The binder covered a patch of a bacterial dihydrodipicolinate synthase family protein where helices bearing charged and aromatic side chains adjoin a proline-rich loop. All structures and binding outcomes described here were computed predictions, not measurements.

Target sequence: MFDGLSAFPLTPMDGESVDLKSLGKLVSRAAEAGADSLGVLGSTGNYAYLSREERRTVLETAVGAANGVPVLAGVGAVRTRDVLAHAGDAHSAGASALLLAPVSYQKLSDAEVFGLFETVASESDLPVVVYDNPGTTGFSFSDDLLARIARIPGVASIKIPPPPSGEVAARISKLKPGLPEQVSLGISGDWVAAEALLAGCNVWYSVIAGVLPRHARTLVDHAIAGRRDLALADSEALEPLWSLFRTYGSLRVTAALAEDLGVVPSSALPLPLRGLDSRGREKVAEAIGQCNLEA

Starting minibinder, 81 residues: SDYDDELTDEEYDAIAARIQRYLDEGKITQGQYNDLMSILDMVDYGYPNDEFLIYYPNYIKDGSPRSILLKLLDKVDEDHN

Computed backbone of the complex, before any changes:
């Protein structure tokens, strides 16, 4: 479950309510396309904006729709007790792993973050994925801290953010040797995924696979087979979308894309988040045409 | 806080031509070209994407896509003088 393609669907909204029917369809589409796992309640899943009850129903729906594909559950919260409550809900819903970002209002120290992962790993029966996302958490993991957390029993994978283009292979070459061999290294940032897989990442934690899972599956299959030119060409074919992800953010673009392709009825986001304005929506429509995309 | 002002069409074209010239002259890779063009487009949007920008120089001090872009372009010139 920590190799190949991990598809991260958004949490569709119907106004201010979670649209569980559409969520189930997104999960089922990704499972049918051959995703090796499904990530729900990630950043694109809006976990930080959902109540405990909303998160629980998302998890139950996703596991029910996954057709036996492992589900990774985002469990980040400000207090350790709430992280543990979400982890218990994930276990009860039938999730296969926990995705944990160090969420805080005040800045956390390295020792505080280590203690968070140590507590969650020791108190949960599910494997833990370390989620390094400084853009939303305000916490950056040093390589030393990642290596120490990776040695905690029950830590199974690390999800790292996209390095700048031109630095992807170097980042992976620096980080991966310091990790225990059994700990999977995963990349986020869809525009660097082909390079990261070719450079030795084990898994792509993919936003686009939540909407276009077959495109993502084809790219991963080429990269795993060592077909460098084909994997890079697959990624280049989606560059109009990658450009929008970099410019507008993957959450708002993915919500608009899913609506425009008709896979969800609405691109609504939970307030205070709002979707793209009319200019952004026009650019998504252009990218659909440029990439010749269909649901 | 302040968003970047939108660029005039002339300003956008001048920066885009500079980035294209760097690619044509072999000073940047295609991936670096794509990153720079996305930052240029972010200037037009006026709302920074922190998930993308946080690894770039001067993000913490300024966070302005315009300032980050111009410093990156100047860095290319410095590295190839």
């Amino acid at each position: 479950m920590f190799d190949g393609l991990s598809a991260f669907p958004l949490t569709p909204m119907d106004g201010e309510s979670v649209d569980l029917k559409s969520l189930g369809k997104l999960v089922s589409r990704a499972a049918e396309a051959g995703a090796d796992s499904l990530g729900v309640l990630g950043s694109t899943g809006n976990y930080a904006y959902l109540s405990r009850e909303e998160r629980r129903t998302v998890l139950e729906t996703a596991v029910g729709a996954a057709n036996g594909v492992p589900v990774l559950a985002g469990v980040g919260a400000v207090r350790t007790r709430d992280v543990l409550a979400h982890a218990g809900d994930a276990h009860s819903a039938g999730a296969s792993a926990l995705l944990l970002a160090p969420v805080s209002y005040q800045k956390l120290s390295d020792a505080e973050v280590f203690g968070l992962f140590e507590t969650v790993a020791s108190e949960s029966d599910l494997p833990v994925v370390v989620y390094d996302n400084p853009g939303t958490t305000g916490f950056s993991f040093s390589d030393d801290l990642l290596a120490r957390i990776a040695r905690i029993p029950g830590v199974a994978s690390i999800k790292i953010p996209p390095p700048p283009s031109g630095e992807v292979a170097a980042r992976i070459s620096k980080l991966k040797p310091g990790l225990p061999e059994q700990v999977s290294l995963g990349i986020s940032g869809d525009w660097v995924a082909a390079e990261a897989l070719l450079a030795g990442c084990n898994v792509w934690y993919s936003v686009i696979a939540g909407v276009l899972p077959r495109h993502a599956r084809t790219l991963v299959d080429h990269a795993i087979a060592g077909r460098r030119d084909l994997a890079l060409a697959d990624s280049e074919a989606l560059e109009p979308l990658w450009s929008l992800f970099r410019t507008y953010g993957s959450l708002r673009v993915t919500a608009a894309l899913a609506e425009d392709l008709g896979v969800v009825p609405s691109s609504a986001l939970p307030l205070p988040l709002r979707g793209l304005d009319s200019r952004g929506r026009e650019k998504v429509a252009e990218a659909i045409g440029q990439c010749n995309l269909e649901a | 806080s302040d968003y970047d002002d939108e660029l005039t069409d002339e300003e956008y074209d001048a920066i885009a031509a500079r980035i294209q010239r760097y690619l044509d002259e072999g000073k940047i890779t295609q991936g670096q070209y794509n990153d720079l063009m996305s930052i240029l487009d972010m200037v037009d949007y006026g709302y920074p994407n922190d998930e993308f920008l946080i690894y770039y120089p001067n993000y913490i001090k300024d966070g302005s896509p315009r300032s980050i872009l111009l410093k990156l372009l100047d860095k290319v010139d410095e590295d190839h003088n």

On the binder's second helix, Asp35 formed a salt bridge with target Arg246 and hydrogen bonds with target Ser165, while Ser38 hydrogen-bonded to target Arg246 and Thr247. The third helix rested against target Trp191 and several prolines. Each round mutated the best design so far, called the template.

## Round 1

Given p.Asp41Leu/p.Asn49Tyr/p.Asp50Glu/p.Tyr56Glu, predicted binding dropped sharply. Binder Asn49 had hydrogen-bonded to the backbone of target Phe245 and Arg246, and binder Tyr56 had covered target Pro164, whereas the two aspartates had made little contact. Losing the amide or the ring may have been costly, but the variant could not be placed reliably.

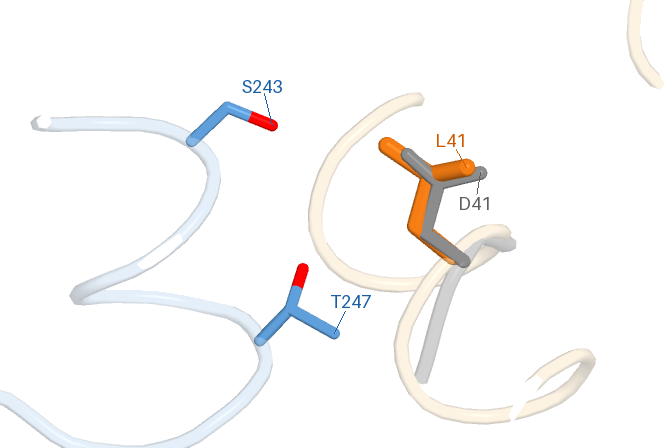
Mutation p.Asp41Leu, overlaid on the template pose near target Ser243 and Thr247, with the old side chain gray, the new one orange and target residues blue. Each close-up shows one of several predicted models, with close polar atoms joined by dashes; the discussion ignores those that don't recur across predictions.

## Round 2

The predicted outcome of p.Asp35Tyr/p.Ser38Thr/p.Met42Leu/p.Phe52Tyr was a greatly destabilized complex, with no dependable pose. Binder Asp35, Ser38 and Phe52 had all met target Arg246, and binder Met42 had leaned on target Thr247. Tyrosine cannot reproduce aspartate's salt bridge, one possible cause among four simultaneous changes.

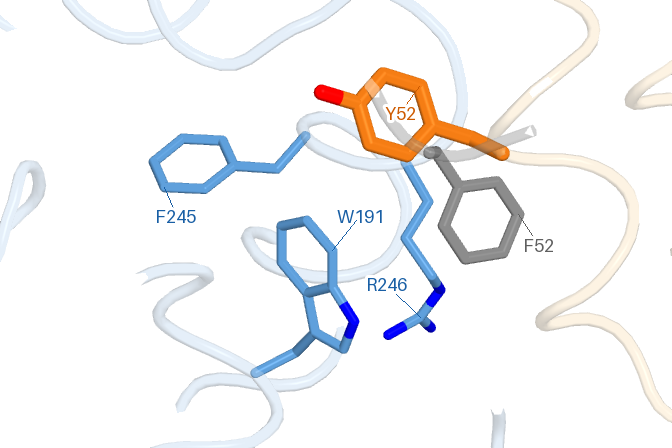
Mutation p.Phe52Tyr beside target Trp191, Phe245 and Arg246.

## Round 3

Modeled next was p.Asp35Ser/p.Phe52Pro, which appeared to impair binding severely and left the binder's position uncertain. Serine removed the charge facing target Arg246, and proline removed the ring lying against target Trp191 and Arg246. Proline, lacking a backbone hydrogen-bond donor, may also have distorted the third helix.

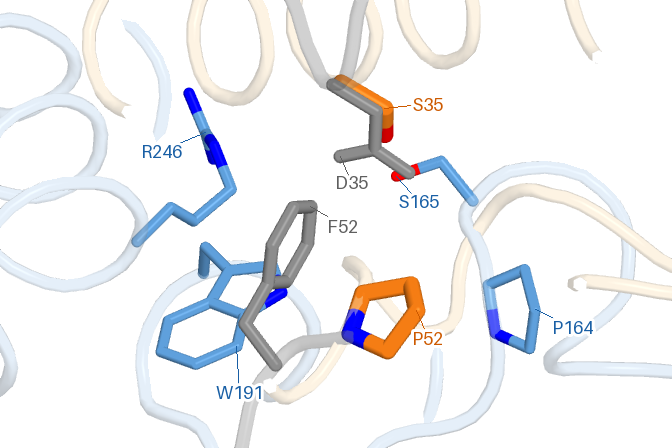
Mutations p.Asp35Ser/p.Phe52Pro on the template pose, with target Pro164, Ser165, Trp191 and Arg246.

## Round 4

Once p.Gln32Leu/p.Glu51Gln was introduced, binding was expected to fall far below the template's. Binder Gln32 had only grazed target Ser165, and binder Glu51 had rested on target Thr136. These modest contacts did not explain so large a loss, and no credible complex emerged to show whether the missing charge mattered.

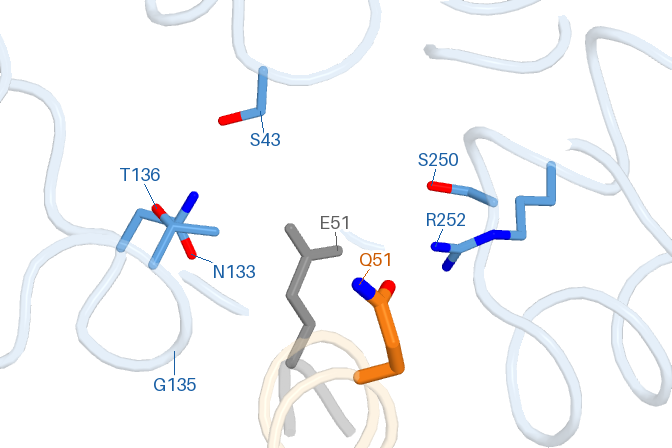
Mutation p.Glu51Gln on the template pose, near target Asn133, Thr136 and Arg252.

## Round 5

Mutations p.Asp35His/p.Asp50Thr made predicted binding much weaker, with no trustworthy pose. Binder Asp50 had lacked a steady partner, so the likelier cause lay at position 35. A bulkier, mostly neutral histidine would poorly replace a carboxylate linking target Ser165 and Arg246. The starting design remained the template.

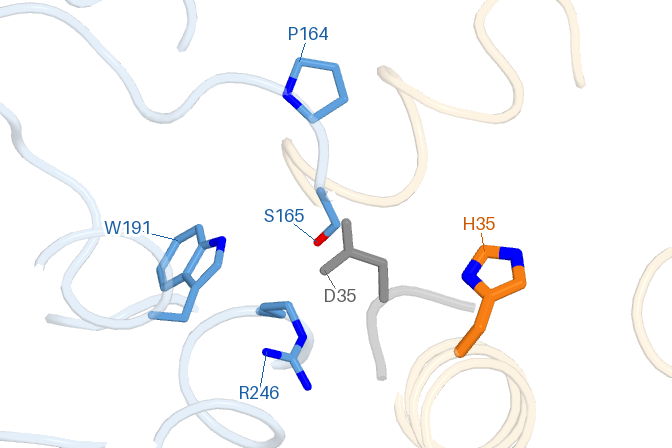
Mutation p.Asp35His among target Pro164, Ser165, Trp191 and Arg246.

## Round 6

Given p.Ile54Arg/p.Arg66Lys, predicted binding rose. Binder Ile54 had simply touched target Pro134, whereas arginine kept that contact, hydrogen-bonded to the proline's backbone and reached target Gly135. Binder position 66 had no steady contact before or after. The added interactions may have helped, although neither mutation was tested alone. Both entered the template.

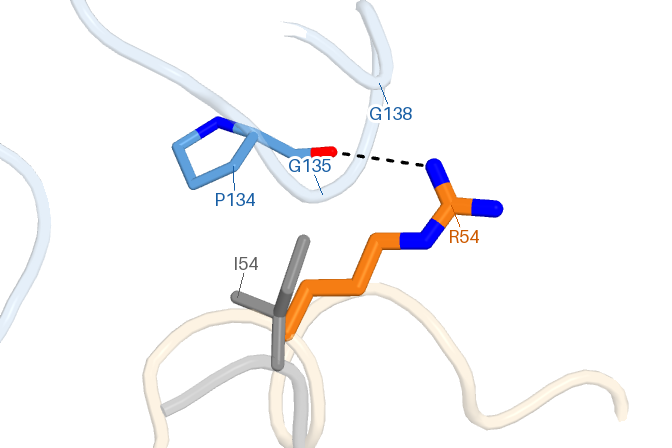
Mutation p.Ile54Arg beside target Pro134, Gly135 and Gly138.

## Round 7

The computed outcome of p.Asp41Asn/p.Tyr45Glu/p.Glu51Asn/p.Tyr55Trp was a less stable complex. Binder position 45 traded packing against target Tyr248 and Arg279 for a salt bridge with target Lys283. Binder Trp55 kept the tyrosine's proline contacts and reached target Trp191, but lost a hydrogen bond to target Asn133. Both new asparagines made little or no contact. The gains apparently failed to offset the losses.

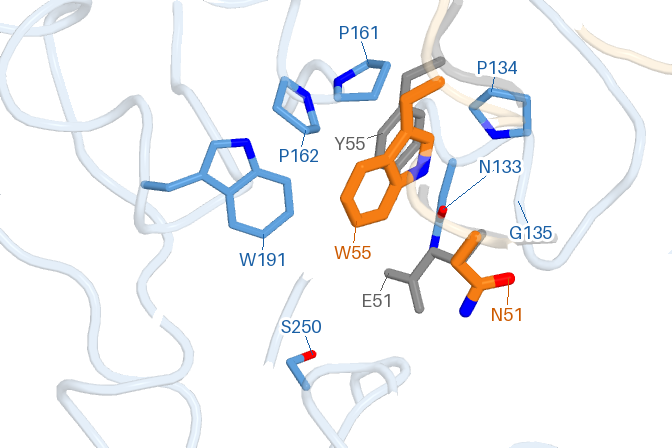
Mutations p.Glu51Asn/p.Tyr55Trp with target Asn133, Pro134, Gly135, Pro161, Pro162 and Trp191.

## Round 8

With p.Ser38Gln alone modeled, binding appeared greatly impaired, and the binder found no well-defined position. Its Ser38 had nestled against target Arg246, hydrogen-bonding to it and, through the serine backbone, to target Thr247. Glutamine is also polar but considerably longer, which suggested that this close approach needed a small side chain.

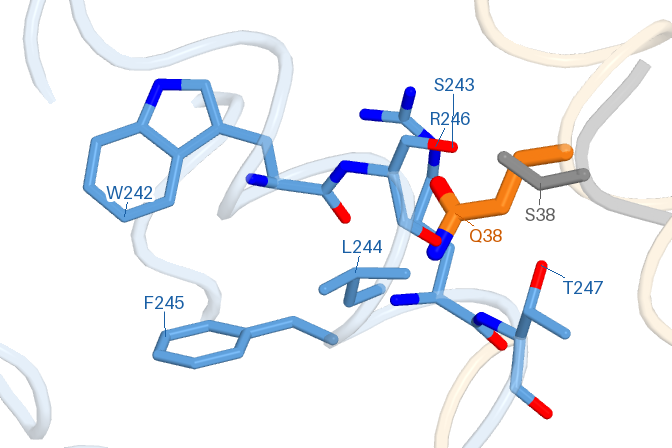
Mutation p.Ser38Gln on the template pose, against target residues Trp242 through Thr247.

## Round 9

For the p.Asn34Gln/p.Asp41Tyr/p.Tyr45Ser/p.Arg54Leu variant, binding was expected to decrease steeply relative to the template. Binder Asn34 had hydrogen-bonded to target Glu239, a geometry that a longer amide might miss. Serine removed the ring contacting target Tyr248 and Arg279, and leucine's side chain could not hydrogen-bond to target Pro134. No reliable pose was obtained, and the effects could not be separated.

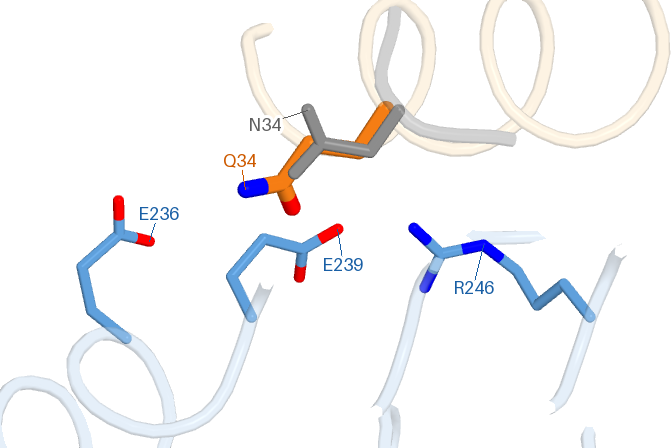
Mutation p.Asn34Gln on the template pose, near target Glu236, Glu239 and Arg246.

## Round 10

Mutations p.Gly31Asn/p.Glu51Asp made modeled binding far weaker and the placement uncertain. The backbone of binder Gly31 had hydrogen-bonded to target Ser165, an approach that an added side chain might obstruct. Binder Glu51 had lain against target Gly135, and aspartate kept its charge with less reach. Either change could have been responsible.

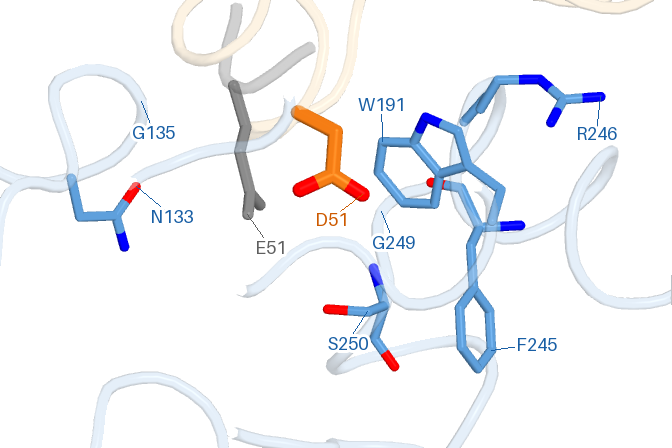
Mutation p.Glu51Asp on the template pose, near target Asn133, Gly135, Trp191 and Ser250.

## Round 11

Given p.Asp50Tyr, predicted binding increased. Binder Asp50 had brushed target Gly135, and the tyrosine made no lasting target contact, but binder Arg54 gained a hydrogen bond to the backbone of target Gly135. The benefit was therefore probably indirect, perhaps through an adjustment of the third helix. Tyr50 was carried forward.

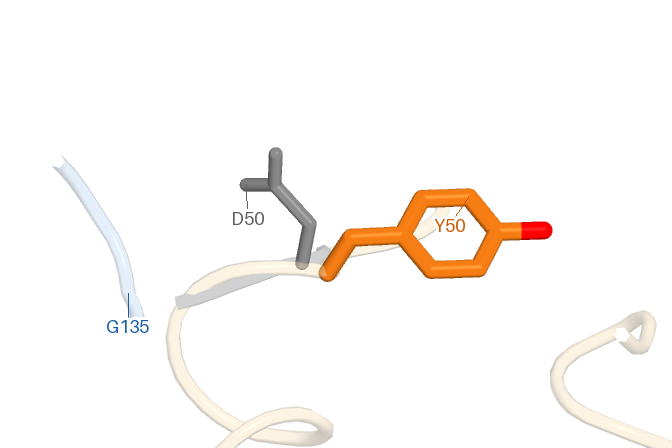
Mutation p.Asp50Tyr near target Gly135.

## Round 12

The predicted outcome of p.Ser38Gln on the updated template was a severely destabilized complex, again without a convincing pose. Binder Ser38 had held the same contacts with target Arg246 and Thr247 as before, reinforcing the inference that glutamine did not fit there.

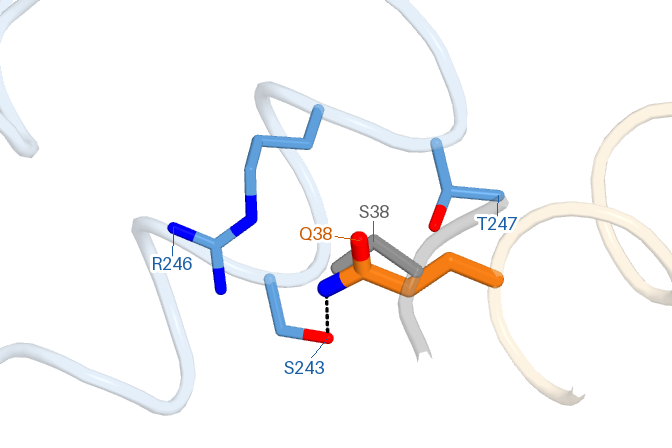
Mutation p.Ser38Gln beside target Ser243, Arg246 and Thr247.

## Round 13

The modeled change was p.Tyr50Asp/p.Arg54Gly, and it appeared to leave binding about the same. Glycine gave up the arginine's hydrogen bond to target Gly135, against which binder Asp50 now settled. Binder Glu51 shifted from that target glycine to target Trp191 and the Ser250 backbone, while binder Asp41 gained packing against target Thr247. These adjustments may have compensated, suggesting that the arginine was dispensable. The template was retained.

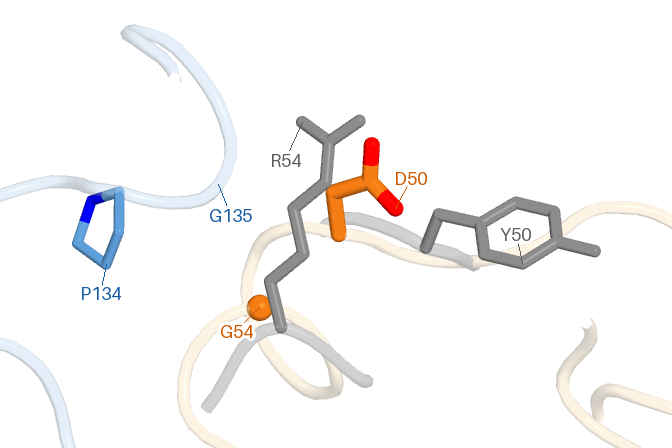
Mutations p.Tyr50Asp/p.Arg54Gly with target Pro134 and Gly135.

## Round 14

Once p.Asp35Leu/p.Asn49His was introduced, binding was expected to decline markedly, and the complex had no reliable arrangement. Leucine could supply neither the salt bridge to target Arg246 nor side-chain hydrogen bonds to target Ser165. Binder Asn49 had bonded to the backbone of target Arg246 and touched target Tyr248, a fit that histidine may also have disturbed.

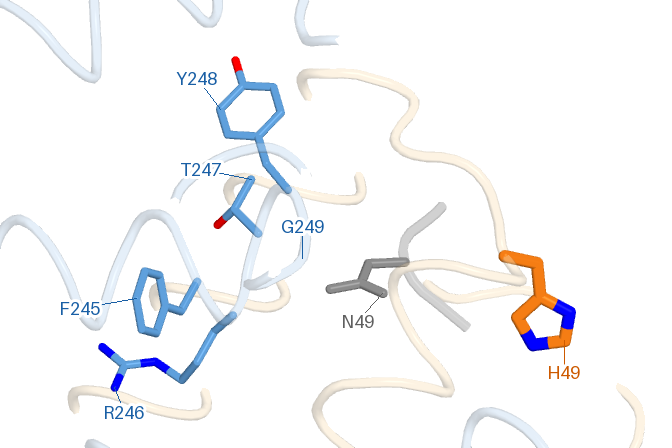
Mutation p.Asn49His on the template pose, beside target residues Phe245 through Gly249.

## Round 15

Mutations p.Gln30Lys/p.Arg54Ala/p.Pro57Met/p.Lys61Gly made predicted binding stronger, and all four were kept. Of these binder positions, only 54 steadily touched the target, exchanging its bond and packing at target Gly135 for contact with target Pro134. Elsewhere, binder Glu51 gained a hydrogen bond to target Asn133, and binder Asp41 and Tyr55 reached target Thr247 and Pro163, respectively, while binder Tyr45 left that threonine. Replacing proline may have regularized the third helix, but no single mutation could be credited.

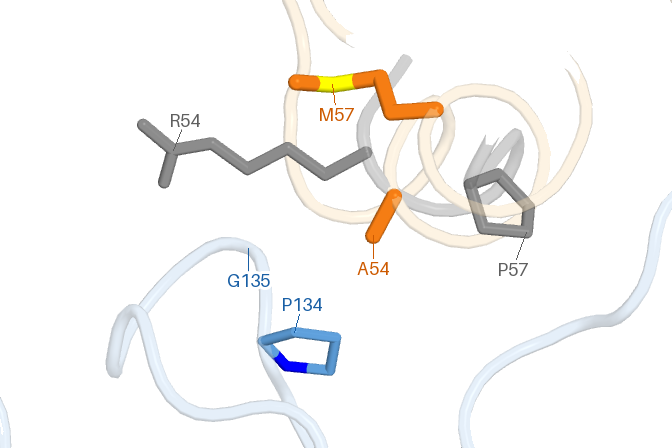
Mutations p.Arg54Ala/p.Pro57Met with target Pro134 and Gly135.

## The final design and the target's preferences

The best design came from round 15 and was predicted to bind far better than the start, with a confidently modeled interface. It carried p.Gln30Lys/p.Asp50Tyr/p.Ile54Ala/p.Pro57Met/p.Lys61Gly/p.Arg66Lys.

Final sequence: SDYDDELTDEEYDAIAARIQRYLDEGKITKGQYNDLMSILDMVDYGYPNYEFLAYYMNYIGDGSPKSILLKLLDKVDEDHN

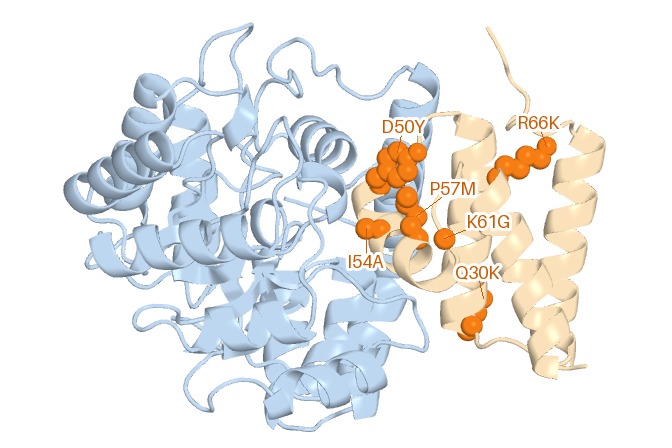
The final complex, with the target pale blue, the binder pale orange and side chains differing from the start as orange spheres.

The predictions favored a compact polar core around target Arg246, with a carboxylate at binder position 35 that also reached target Ser165, a small serine at 38 and an asparagine at 49 to meet the target backbone. Around it, they favored binder aromatics at 45 against target Tyr248, at 52 against target Trp191, and at 55 and 56 along the proline-rich loop. Binder Glu51, Asn34 and Asp44 engaged target Asn133, Glu239 and Arg279, respectively, while alanine sufficed at binder position 54.

The clearest change to avoid was glutamine at binder position 38. Every variant replacing binder Asp35, Tyr45, Asn49, Glu51 or Phe52 also lost predicted binding, although always with other mutations present. Overall, the predictions favored preserving this core while varying the rim of the interface and positions beyond it.